The target is a peptidase M15C domain-containing protein from Methylocystis, possibly one domain of it, and its sequence is: MQWPNEHKAGELIAFYGDPVLHSSINPKWEHDNIVDLNPPYAMRYSWGPPVTRLRFHRKCRDAFGEALLVIKKLYGTQADIEAHRLHLTGGSLMVRLMRGSNSSWSTHSFGAALDIDPEHNPFRRKWRPGFIPIEAAHAFEACGLVWRGANGDVDPMHFQAVAR
The binder is a nanobody, numbered straight along its chain, and the starting sequence is: QVQLVESGGGLVQAGGSLRLSCAASGSISGINGMGWYRQAPGKERELVAAIELYVDDTYYADSVKGRFTISRDNAKNTVYLQMNSLKPEDTAVYYCAAYDLYYATLYWGQGTQVTVSS

Backbone model:
């Protein structure tokens, strides 16, 4: 397994560093570890503005870049990508506690997660037809990323460079 | 939840300036984007300016580029819209919006009226 396990104490911090200082993003950690990804096709935040760049941890940025490139190759044109809403993102880097936890930091806090089309892939719902196309989710998995909609999991928007 | 309070609207002559403020409060730790939308009578609400908080990138609609500037004060959880060289077609209700990545939800303020007279 290439990625740290989120259920094993200290593995995320050991691998990615500690992203938090006083309950917000640690500026030195951010400077030392966070890099840009220029998407290989046009993307837009689901709430309106175009994506100019996404931010990820340097250790996993290339895996997300490869996954988006596989999406581009699989669907061929920007129009086909957009017809499947694969251009929409909720975001990547954000310092926040994991949903439902008072003490565990979200994988987004490490720059190790990306949400795709949140409106049509809602949290606390199992994947079903009409959500993200299964072959697109499998493209992320083929690049070594973990999909939180796999095997009946309930966060189908969410892809992460963090093992479970 | 998230509460957004706008201020700074009003009546101004064409060519004038206004500065809008939007203060965010409540459960704001999941907010990764904030912006301003506007809605003129009989028209659809449109995105005017936005800032992505973790990339620190800004966006402007073509109709306001070079005239409007979005900025933020992280210490006060507040975003501002500086509106210069105002035109009558900028007349609208301006709404602050904030996107919560955690809940995938867009929160709205109550709106503030901006009226630009000829």
């Amino acid at each position: 397994m290439q990625w740290p396990n989120e259920h094993k104490a200290g593995e995320l911090i050991a691998f990615y560093g500690d992203p938090v200082l006083h309950s917000s993003i640690n500026p030195k950690w951010e400077h030392d570890n966070i890099v840009d990804l220029n998407p290989p096709y046009a993307m837009r935040y689901s709430w309106g503005p175009p994506v100019t760049r996404l931010r990820f941890h340097r250790k996993c940025r290339d895996a997300f870049g490869e996954a988006l490139l596989v999406i581009k190759k699989l669907y061929g044109t920007q129009a086909d990508i957009e017809a499947h809403r694969l251009h929409l993102t909720g975001g990547s880097l954000m310092v926040r506690l994991m949903r439902g936890s008072n003490s565990s930091w979200s994988t987004h806090s490490f720059g190790a997660a990306l949400d795709i089309d949140p409106e049509h892939n809602p949290f606390r719902r199992k994947w079903r037809p009409g959500f993200i196309p299964i072959e697109a989710a499998h493209a992320f998995e083929a690049c070594g990323l973990v999909w939180r909609g796999a095997n009946g999991d309930v966060d189908p928007m969410h892809f992460q460079a963090v093992a479970r | 939840q998230v509460q957004l309070v706008e201020s700074g609207g009003g009546l101004v002559q064409a060519g004038g300036s206004l500065r809008l403020s939007c203060a965010a409060s409540g459960s704001i730790s999941g907010i990764n984007g904030m912006g301003w939308y506007r809605q003129a009578p009989g028209k659809e609400r449109e995105l005017v300016a936005a800032i992505e908080l973790y990339v620190d990138d800004t966006y402007y609609a073509d109709s306001v580029k070079g005239r409007f500037t979005i900025s933020r004060d992280n210490a006060k959880n507040t975003v501002y819209l500086q509106m210069n060289s105002l035109k009558p077609e900028d007349t609208a209700v301006y709404y602050c919006a904030a996107y919560d990545l955690y809940y995938a939800t867009l929160y709205w303020g109550q709106g503030t009226q901006v009226t630009v007279s000829s």

M15 peptidases are generally known as enzymes that cut peptides of the bacterial cell wall. The nanobody sits mostly on two target loops. One runs from Y45 to R53 and offers a tryptophan, W47, and two prolines, P49 and P50. The other runs from G90 to G100 and offers exposed backbone, a methionine, M94, and two arginines, R96 and R99. R55, H108 and P118 fill in around them. So the surface is part greasy, part positively charged, with plenty of backbone to hydrogen-bond. Everything here, structures and outcomes alike, comes from a computer model judging interfaces that are themselves predicted; nothing is measured at the bench.

In the starting model, CDR2 covers much of the first loop and reaches across to L93, M94 and V95, while CDR3 works along the second. Each mutant is compared with the best sequence so far, which I call the parent sequence.

We begin in CDR1 with N32R. In the parent sequence, the N32 side chain hydrogen-bonds to the backbone of target G90 and rests on M94. The mutant scores above the parent sequence, so R32 is carried forward. The arginine keeps the G90 bond, adds one to the backbone of L93, and touches W47 and G91 as well as M94. A likely reason is reach: a longer polar side chain can meet more of this loop.

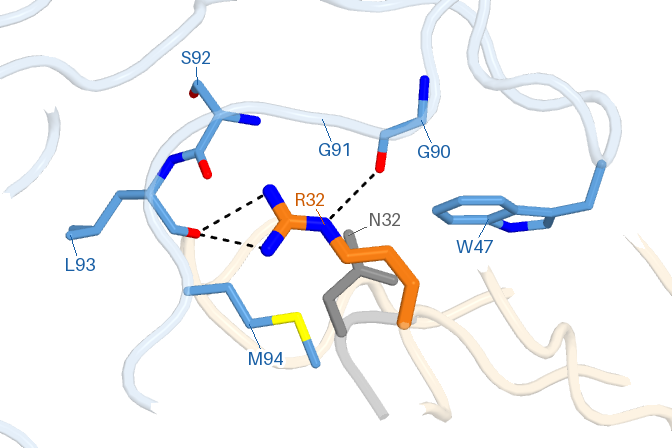
The N32R swap beside target residues W47, G90, L93 and M94, with the old side chain in gray, the new one in orange and the target in blue. Here and below, any dashes link polar atoms that lie close in one sampled model; the text goes by what most predictions agree on, which may be fewer bonds.

The next mutant makes two swaps in CDR3, Y99F + Y102R. Y99 lies against S46 and W47 of the target; Y102 lies against R96 and hydrogen-bonds to it. The pair is expected to reduce affinity sharply, and the parent sequence stays. The model no longer places either new side chain reliably, so there are no contacts to interpret. One plausible contributor is charge, since R102 brings a positive group towards a positive patch, but the two swaps are not separated here.

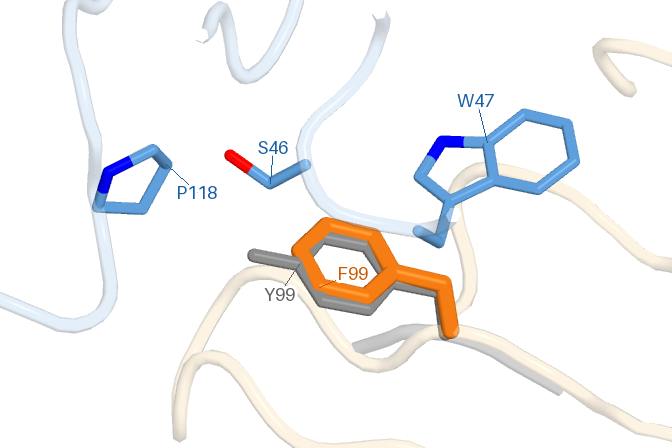
The Y99F swap near target residues S46, W47 and P118.

Now R32L + V55A, one swap in CDR1 and one in CDR2. R32 has the contacts we have just seen, and V55 makes a backbone hydrogen bond to target R53 and sits against R55. This mutant scores below the parent sequence, which is kept. L32 touches only G90, and A55 merely grazes R53 and R55. Leucine's side chain cannot hydrogen-bond to the loop backbone as arginine's does, which probably hurts, though the smaller residue at 55 may contribute too.

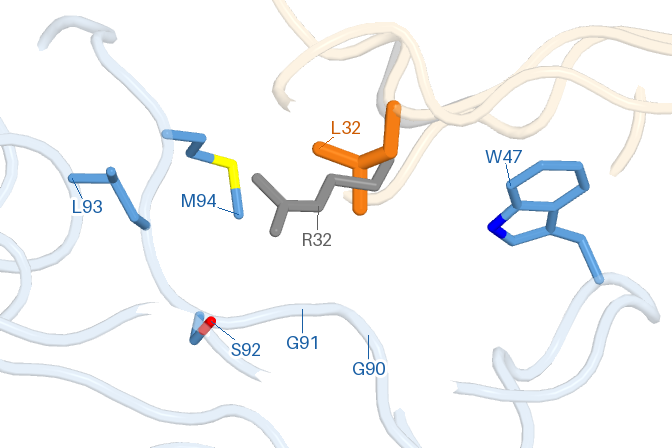
The R32L swap beside target residues W47, G90, L93 and M94.

In CDR2, we take E52L by itself. E52 lies against Y45 and W47 of the target, two aromatic residues. The swap is expected to hurt, and E52 stays in the parent sequence. L52 touches the same two residues, so its own contacts don't explain the drop. Elsewhere, Y102 loses its hydrogen bond to R96 while Y99 gains one to S46, and I wouldn't build a reason on that.

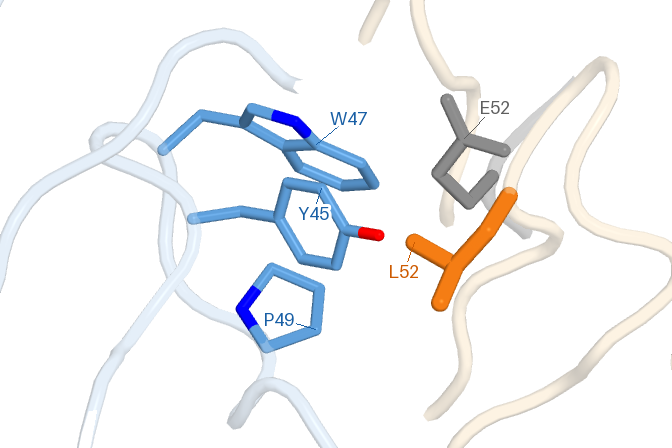
The E52L swap over target residues Y45, W47 and P49.

The next mutant combines E52L + L101N. E52 is as before; L101, in CDR3, sits against G90 and P118 of the target. Together they score far above the parent sequence, and both are carried forward. N101 hydrogen-bonds through its side chain to the backbone of G90 and to R96 and D115, and it also touches M94. Its own backbone bonds to R99. L52 now reaches P49 as well as Y45 and W47. Because E52L alone scores lower, the gain depends on adding L101N, and a small polar side chain among polar partners is a sensible explanation. L101N without E52L is untested, so we can't say whether L52 helps in this setting.

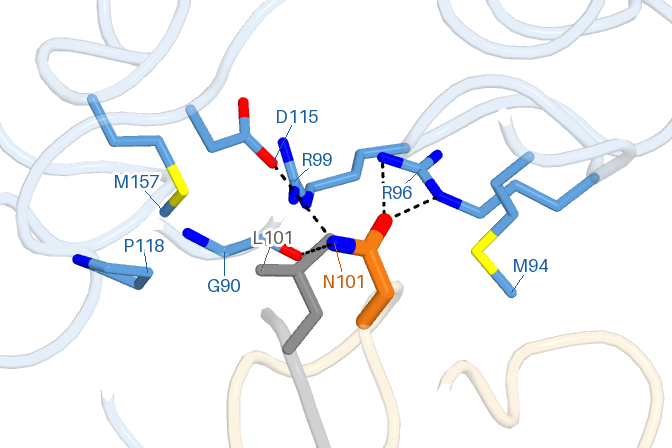
The L101N swap among target residues G90, M94, R96, R99 and D115.

With those two in place, we return to CDR1 for R32N. R32 hydrogen-bonds to the backbone of G90 and L93 and rests on G91 and M94. The mutant scores above the parent sequence, so asparagine goes back in at 32. N32 gives up the L93 bond and the G91 contact but keeps the bond to G90 and the touch on M94. Nearby, Y37 comes to rest on W47 and A50 on P49. Arginine was favored before 52 and 101 changed, and asparagine is favored after, so the preference seems to depend on the surroundings. Both are polar enough to hold the G90 backbone.

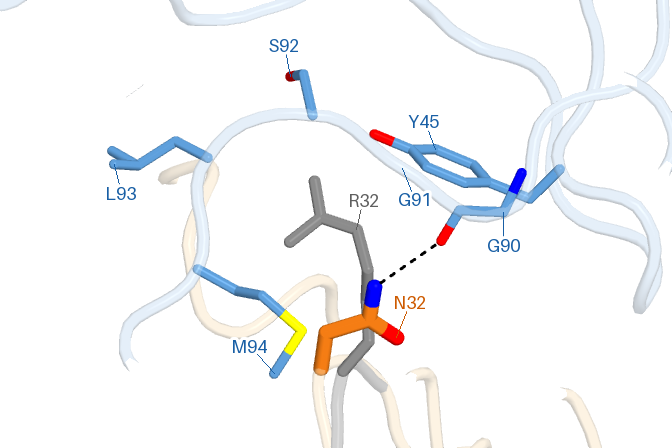
The R32N swap beside target residues G90, G91, L93 and M94.

D57E is a small swap in CDR2, one acid for another. D57 hydrogen-bonds to target T52. The mutant scores level with the parent sequence, which therefore stays as it is. E57 keeps the T52 bond and adds a salt bridge to R53, while Y37 loses its contact with W47. The charge is the same in both, which fits the flat result; the extra salt bridge buys no predicted gain.

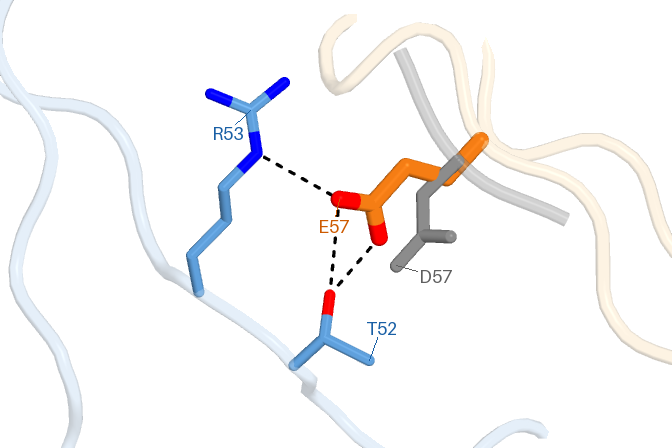
The D57E swap facing target residues T52 and R53.

Next door is D56W. D56 only brushes against R53. Here too the model sees no real difference, and D56 remains. W56 hydrogen-bonds to target E30, and neighboring D57 picks up a salt bridge with R53. Since D56 was doing little at the interface, there was probably little to lose, and the new contacts don't register as an improvement.

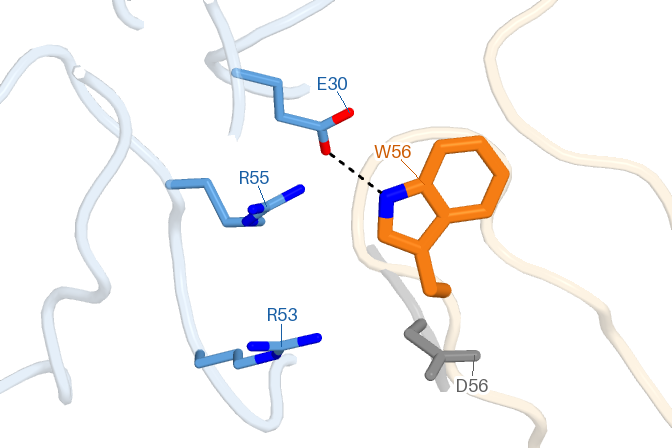
The D56W swap near target residues E30, R53 and R55.

Y59G removes a whole side chain at the end of CDR2. Y59 lies against P49 and P50 of the target. The swap is expected to reduce affinity, so Y59 stays. G59 holds no lasting contact with the target. Glycine has no side chain to cover the prolines, and that loss is the likely cause.

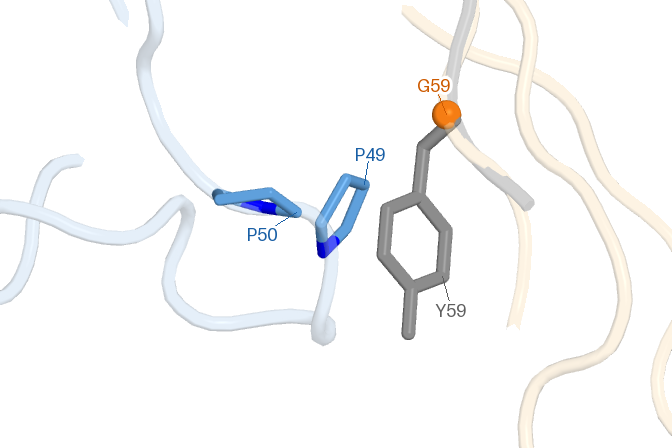
The Y59G swap opposite target residues P49 and P50.

Y54N + Y102F changes two tyrosines at once. Y54, in CDR2, rests on I25, L93, M94 and V95, with a side-chain bond to the backbone of V95 and a backbone bond to R55. Y102 lies against R96 and R99, bonds through its side chain to the backbone of G100, and through its own backbone to R99. The mutant scores far below the parent sequence, and neither swap is kept. N54 retains only the backbone bond to R55. F102 still touches R99 and keeps its backbone bond there, but loses R96 and G100. The pair gives up both aromatic surface and a hydroxyl, a reasonable explanation for the fall, but this mutant can't tell us which swap costs more.

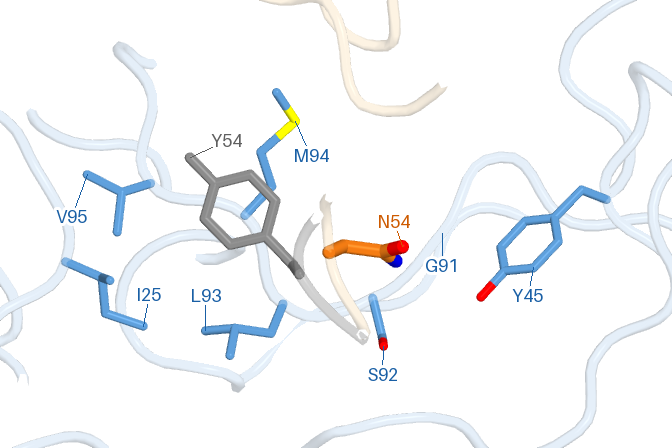
The Y54N swap among target residues I25, L93, M94 and V95.

In CDR1, I31Y puts a large aromatic where I31 just skims M94. The mutant scores below the parent sequence, and I31 is retained. Y31 finds no lasting partner on the target. Y37 loses its contact with W47 and A50 its contact with P49, while A104 gains one with P118. Perhaps the bulkier ring simply fits poorly, though the contacts don't show that directly.

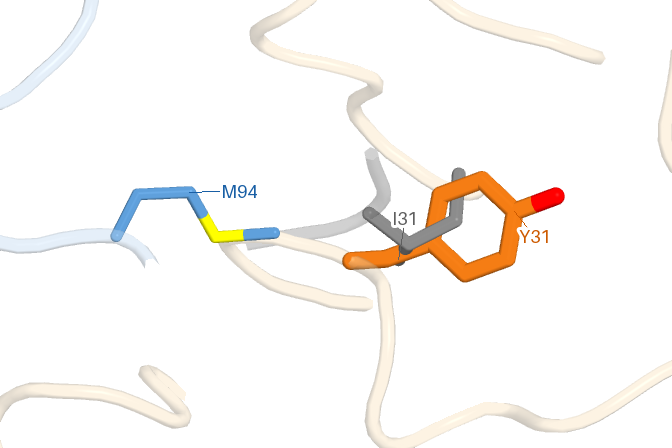
The I31Y swap near target residue M94.

The same position takes a smaller, more polar residue in I31T. I31 is still only skimming M94. This one is expected neither to help nor to hurt, and isoleucine stays. T31 has no lasting target contact either, and Y37 and A50 lose the same contacts as they did with tyrosine. Those losses therefore can't account for tyrosine's lower score by themselves. Size remains a possible difference between the two.

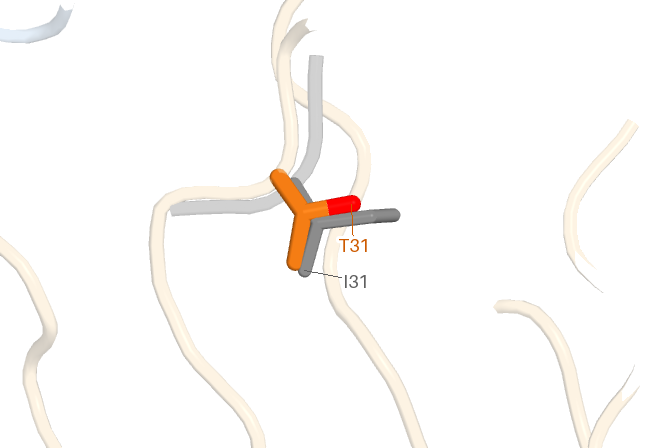
The I31T swap, with no target residue close enough to be drawn.

G35L sits deeper in CDR1. G35 comes only just within reach of W47. The mutant is expected to hurt binding, and glycine is kept. L35 does gain contact, lying against W47 and P49. But A50 and Y37 lose their contacts with W47, and N101 loses its bond to the backbone of G90. The likely reading is that a larger side chain here disturbs neighbors that matter more than the surface it adds.

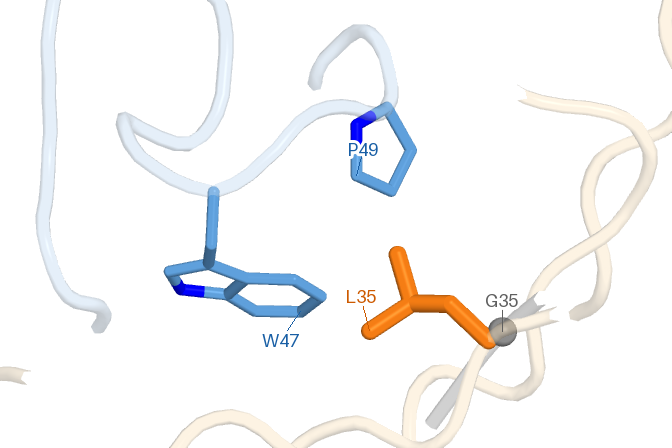
The G35L swap against target residues W47 and P49.

G30S is a gentler change in the same loop. G30 sits at the fringe, in slight contact with M94 and R96. The score is about the same, and the parent sequence is unchanged. S30 has the same light touch on the same two residues. A small residue replaces a small residue, and little else moves.

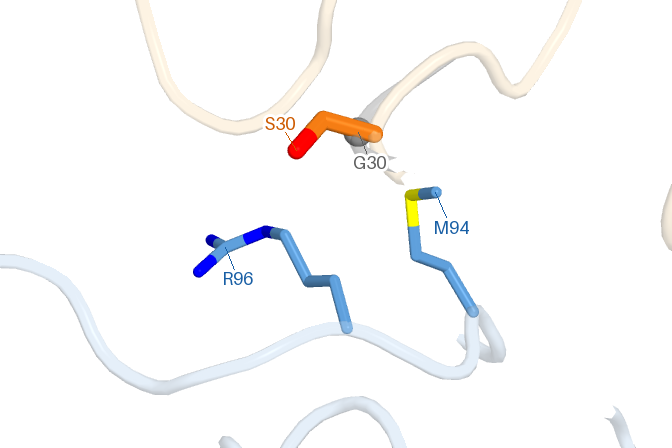
The G30S swap near target residues M94 and R96.

In CDR3, A104F offers an aromatic ring where A104 is just in reach of P118 and M157. The mutant scores below the parent sequence, and alanine stays. F104 lies against R99, P118 and M157, so it gains surface, but N101 loses its hydrogen bond to D115. Bulk that disturbs the polar contacts of N101 is a fair guess at the cause.

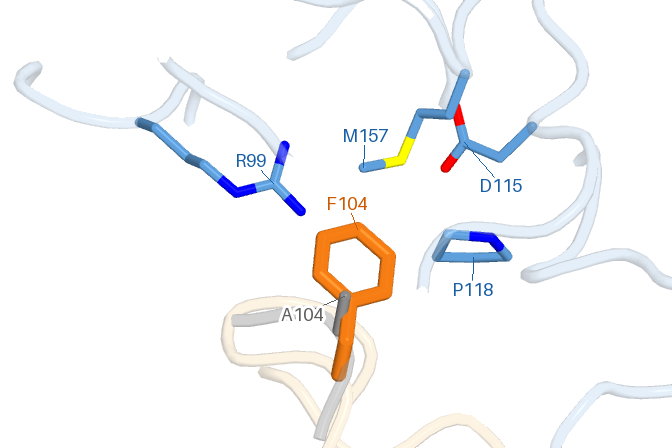
The A104F swap among target residues R99, D115, P118 and M157.

Y59L + Y99F trims two more tyrosines. Y59 covers P49 and P50, and Y99 lies against W47 and G90. Together they are expected to reduce affinity, and both tyrosines remain. L59 still touches both prolines, and F99 still touches W47 but not G90. L47 also loses its contact with G48. Losing two hydroxyls, and one of the aromatic rings, may matter, but most direct contacts survive, so the explanation is only partial and the blame can't be divided.

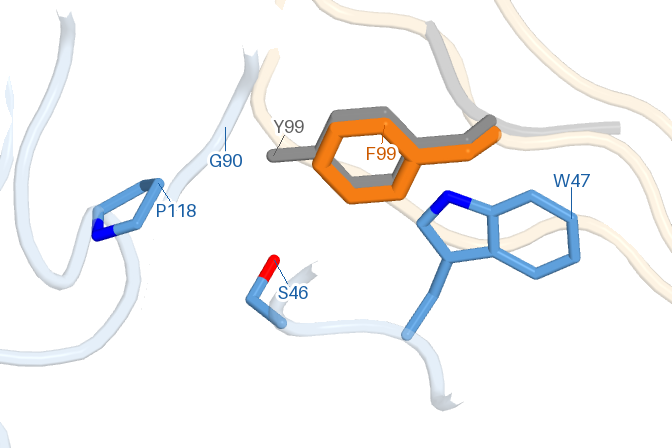
The Y99F swap near target residues S46, W47 and G90.

Y54R tests position 54 alone. Y54 has the same broad set of contacts as before, with I25, R55, L93, M94 and V95. The mutant scores far below the parent sequence, so tyrosine stays. R54 forms a salt bridge with E30, touches I25 and keeps the backbone bond to R55, but its contacts with L93, M94 and V95 are gone. One new charge pair doesn't appear to make up for the lost aromatic surface.

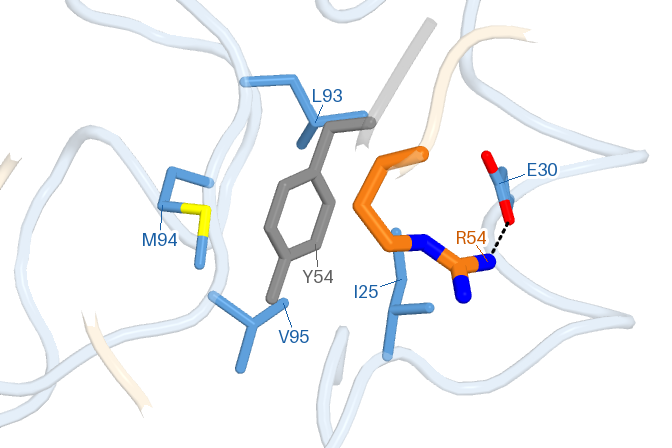
The Y54R swap among target residues I25, E30, L93, M94 and V95.

That leaves the parent sequence from R32N as the overall best, scoring far above the start. It differs from the start by E52L + L101N, with N32 back in its original place: QVQLVESGGGLVQAGGSLRLSCAASGSISGINGMGWYRQAPGKERELVAAILLYVDDTYYADSVKGRFTISRDNAKNTVYLQMNSLKPEDTAVYYCAAYDNYYATLYWGQGTQVTVSS

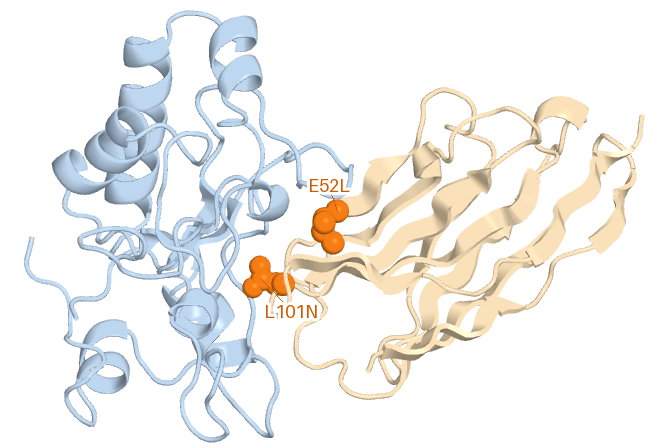
The whole final complex, with the target in pale blue, the binder in pale orange, and the changed side chains, L52 and N101, as orange spheres.

So what does this target want from a binder? The predictions favor a tyrosine at 54, reaching over L93, M94 and V95. Arginine there scores far lower on its own, and asparagine does so alongside a second swap. They favor a side chain at 59 that covers P49 and P50: glycine loses ground alone, while leucine has only been seen in a losing pair.

At 101, they favor a small polar residue that can bond to the G90 backbone, R96 and D115. At 32, they favor a polar residue that can hold the G90 backbone, with asparagine ahead of arginine once N101 and L52 are present. Leucine at 52 is worth having only with N101 beside it, as far as these mutants show.

Tyrosines at 99 and 102 look worth keeping, with less certainty, because their replacements always came in pairs. The acid at 57 can be either aspartate or glutamate, and 30 and 56 tolerate the swaps tried.

What the predictions advise against is bulk at 31, 35 and 104. At 35 and 104, the larger side chain gains contacts of its own while neighbors lose theirs, and the score still falls. On this surface, new contact is expected to help only when it leaves the tyrosines and N101 in place.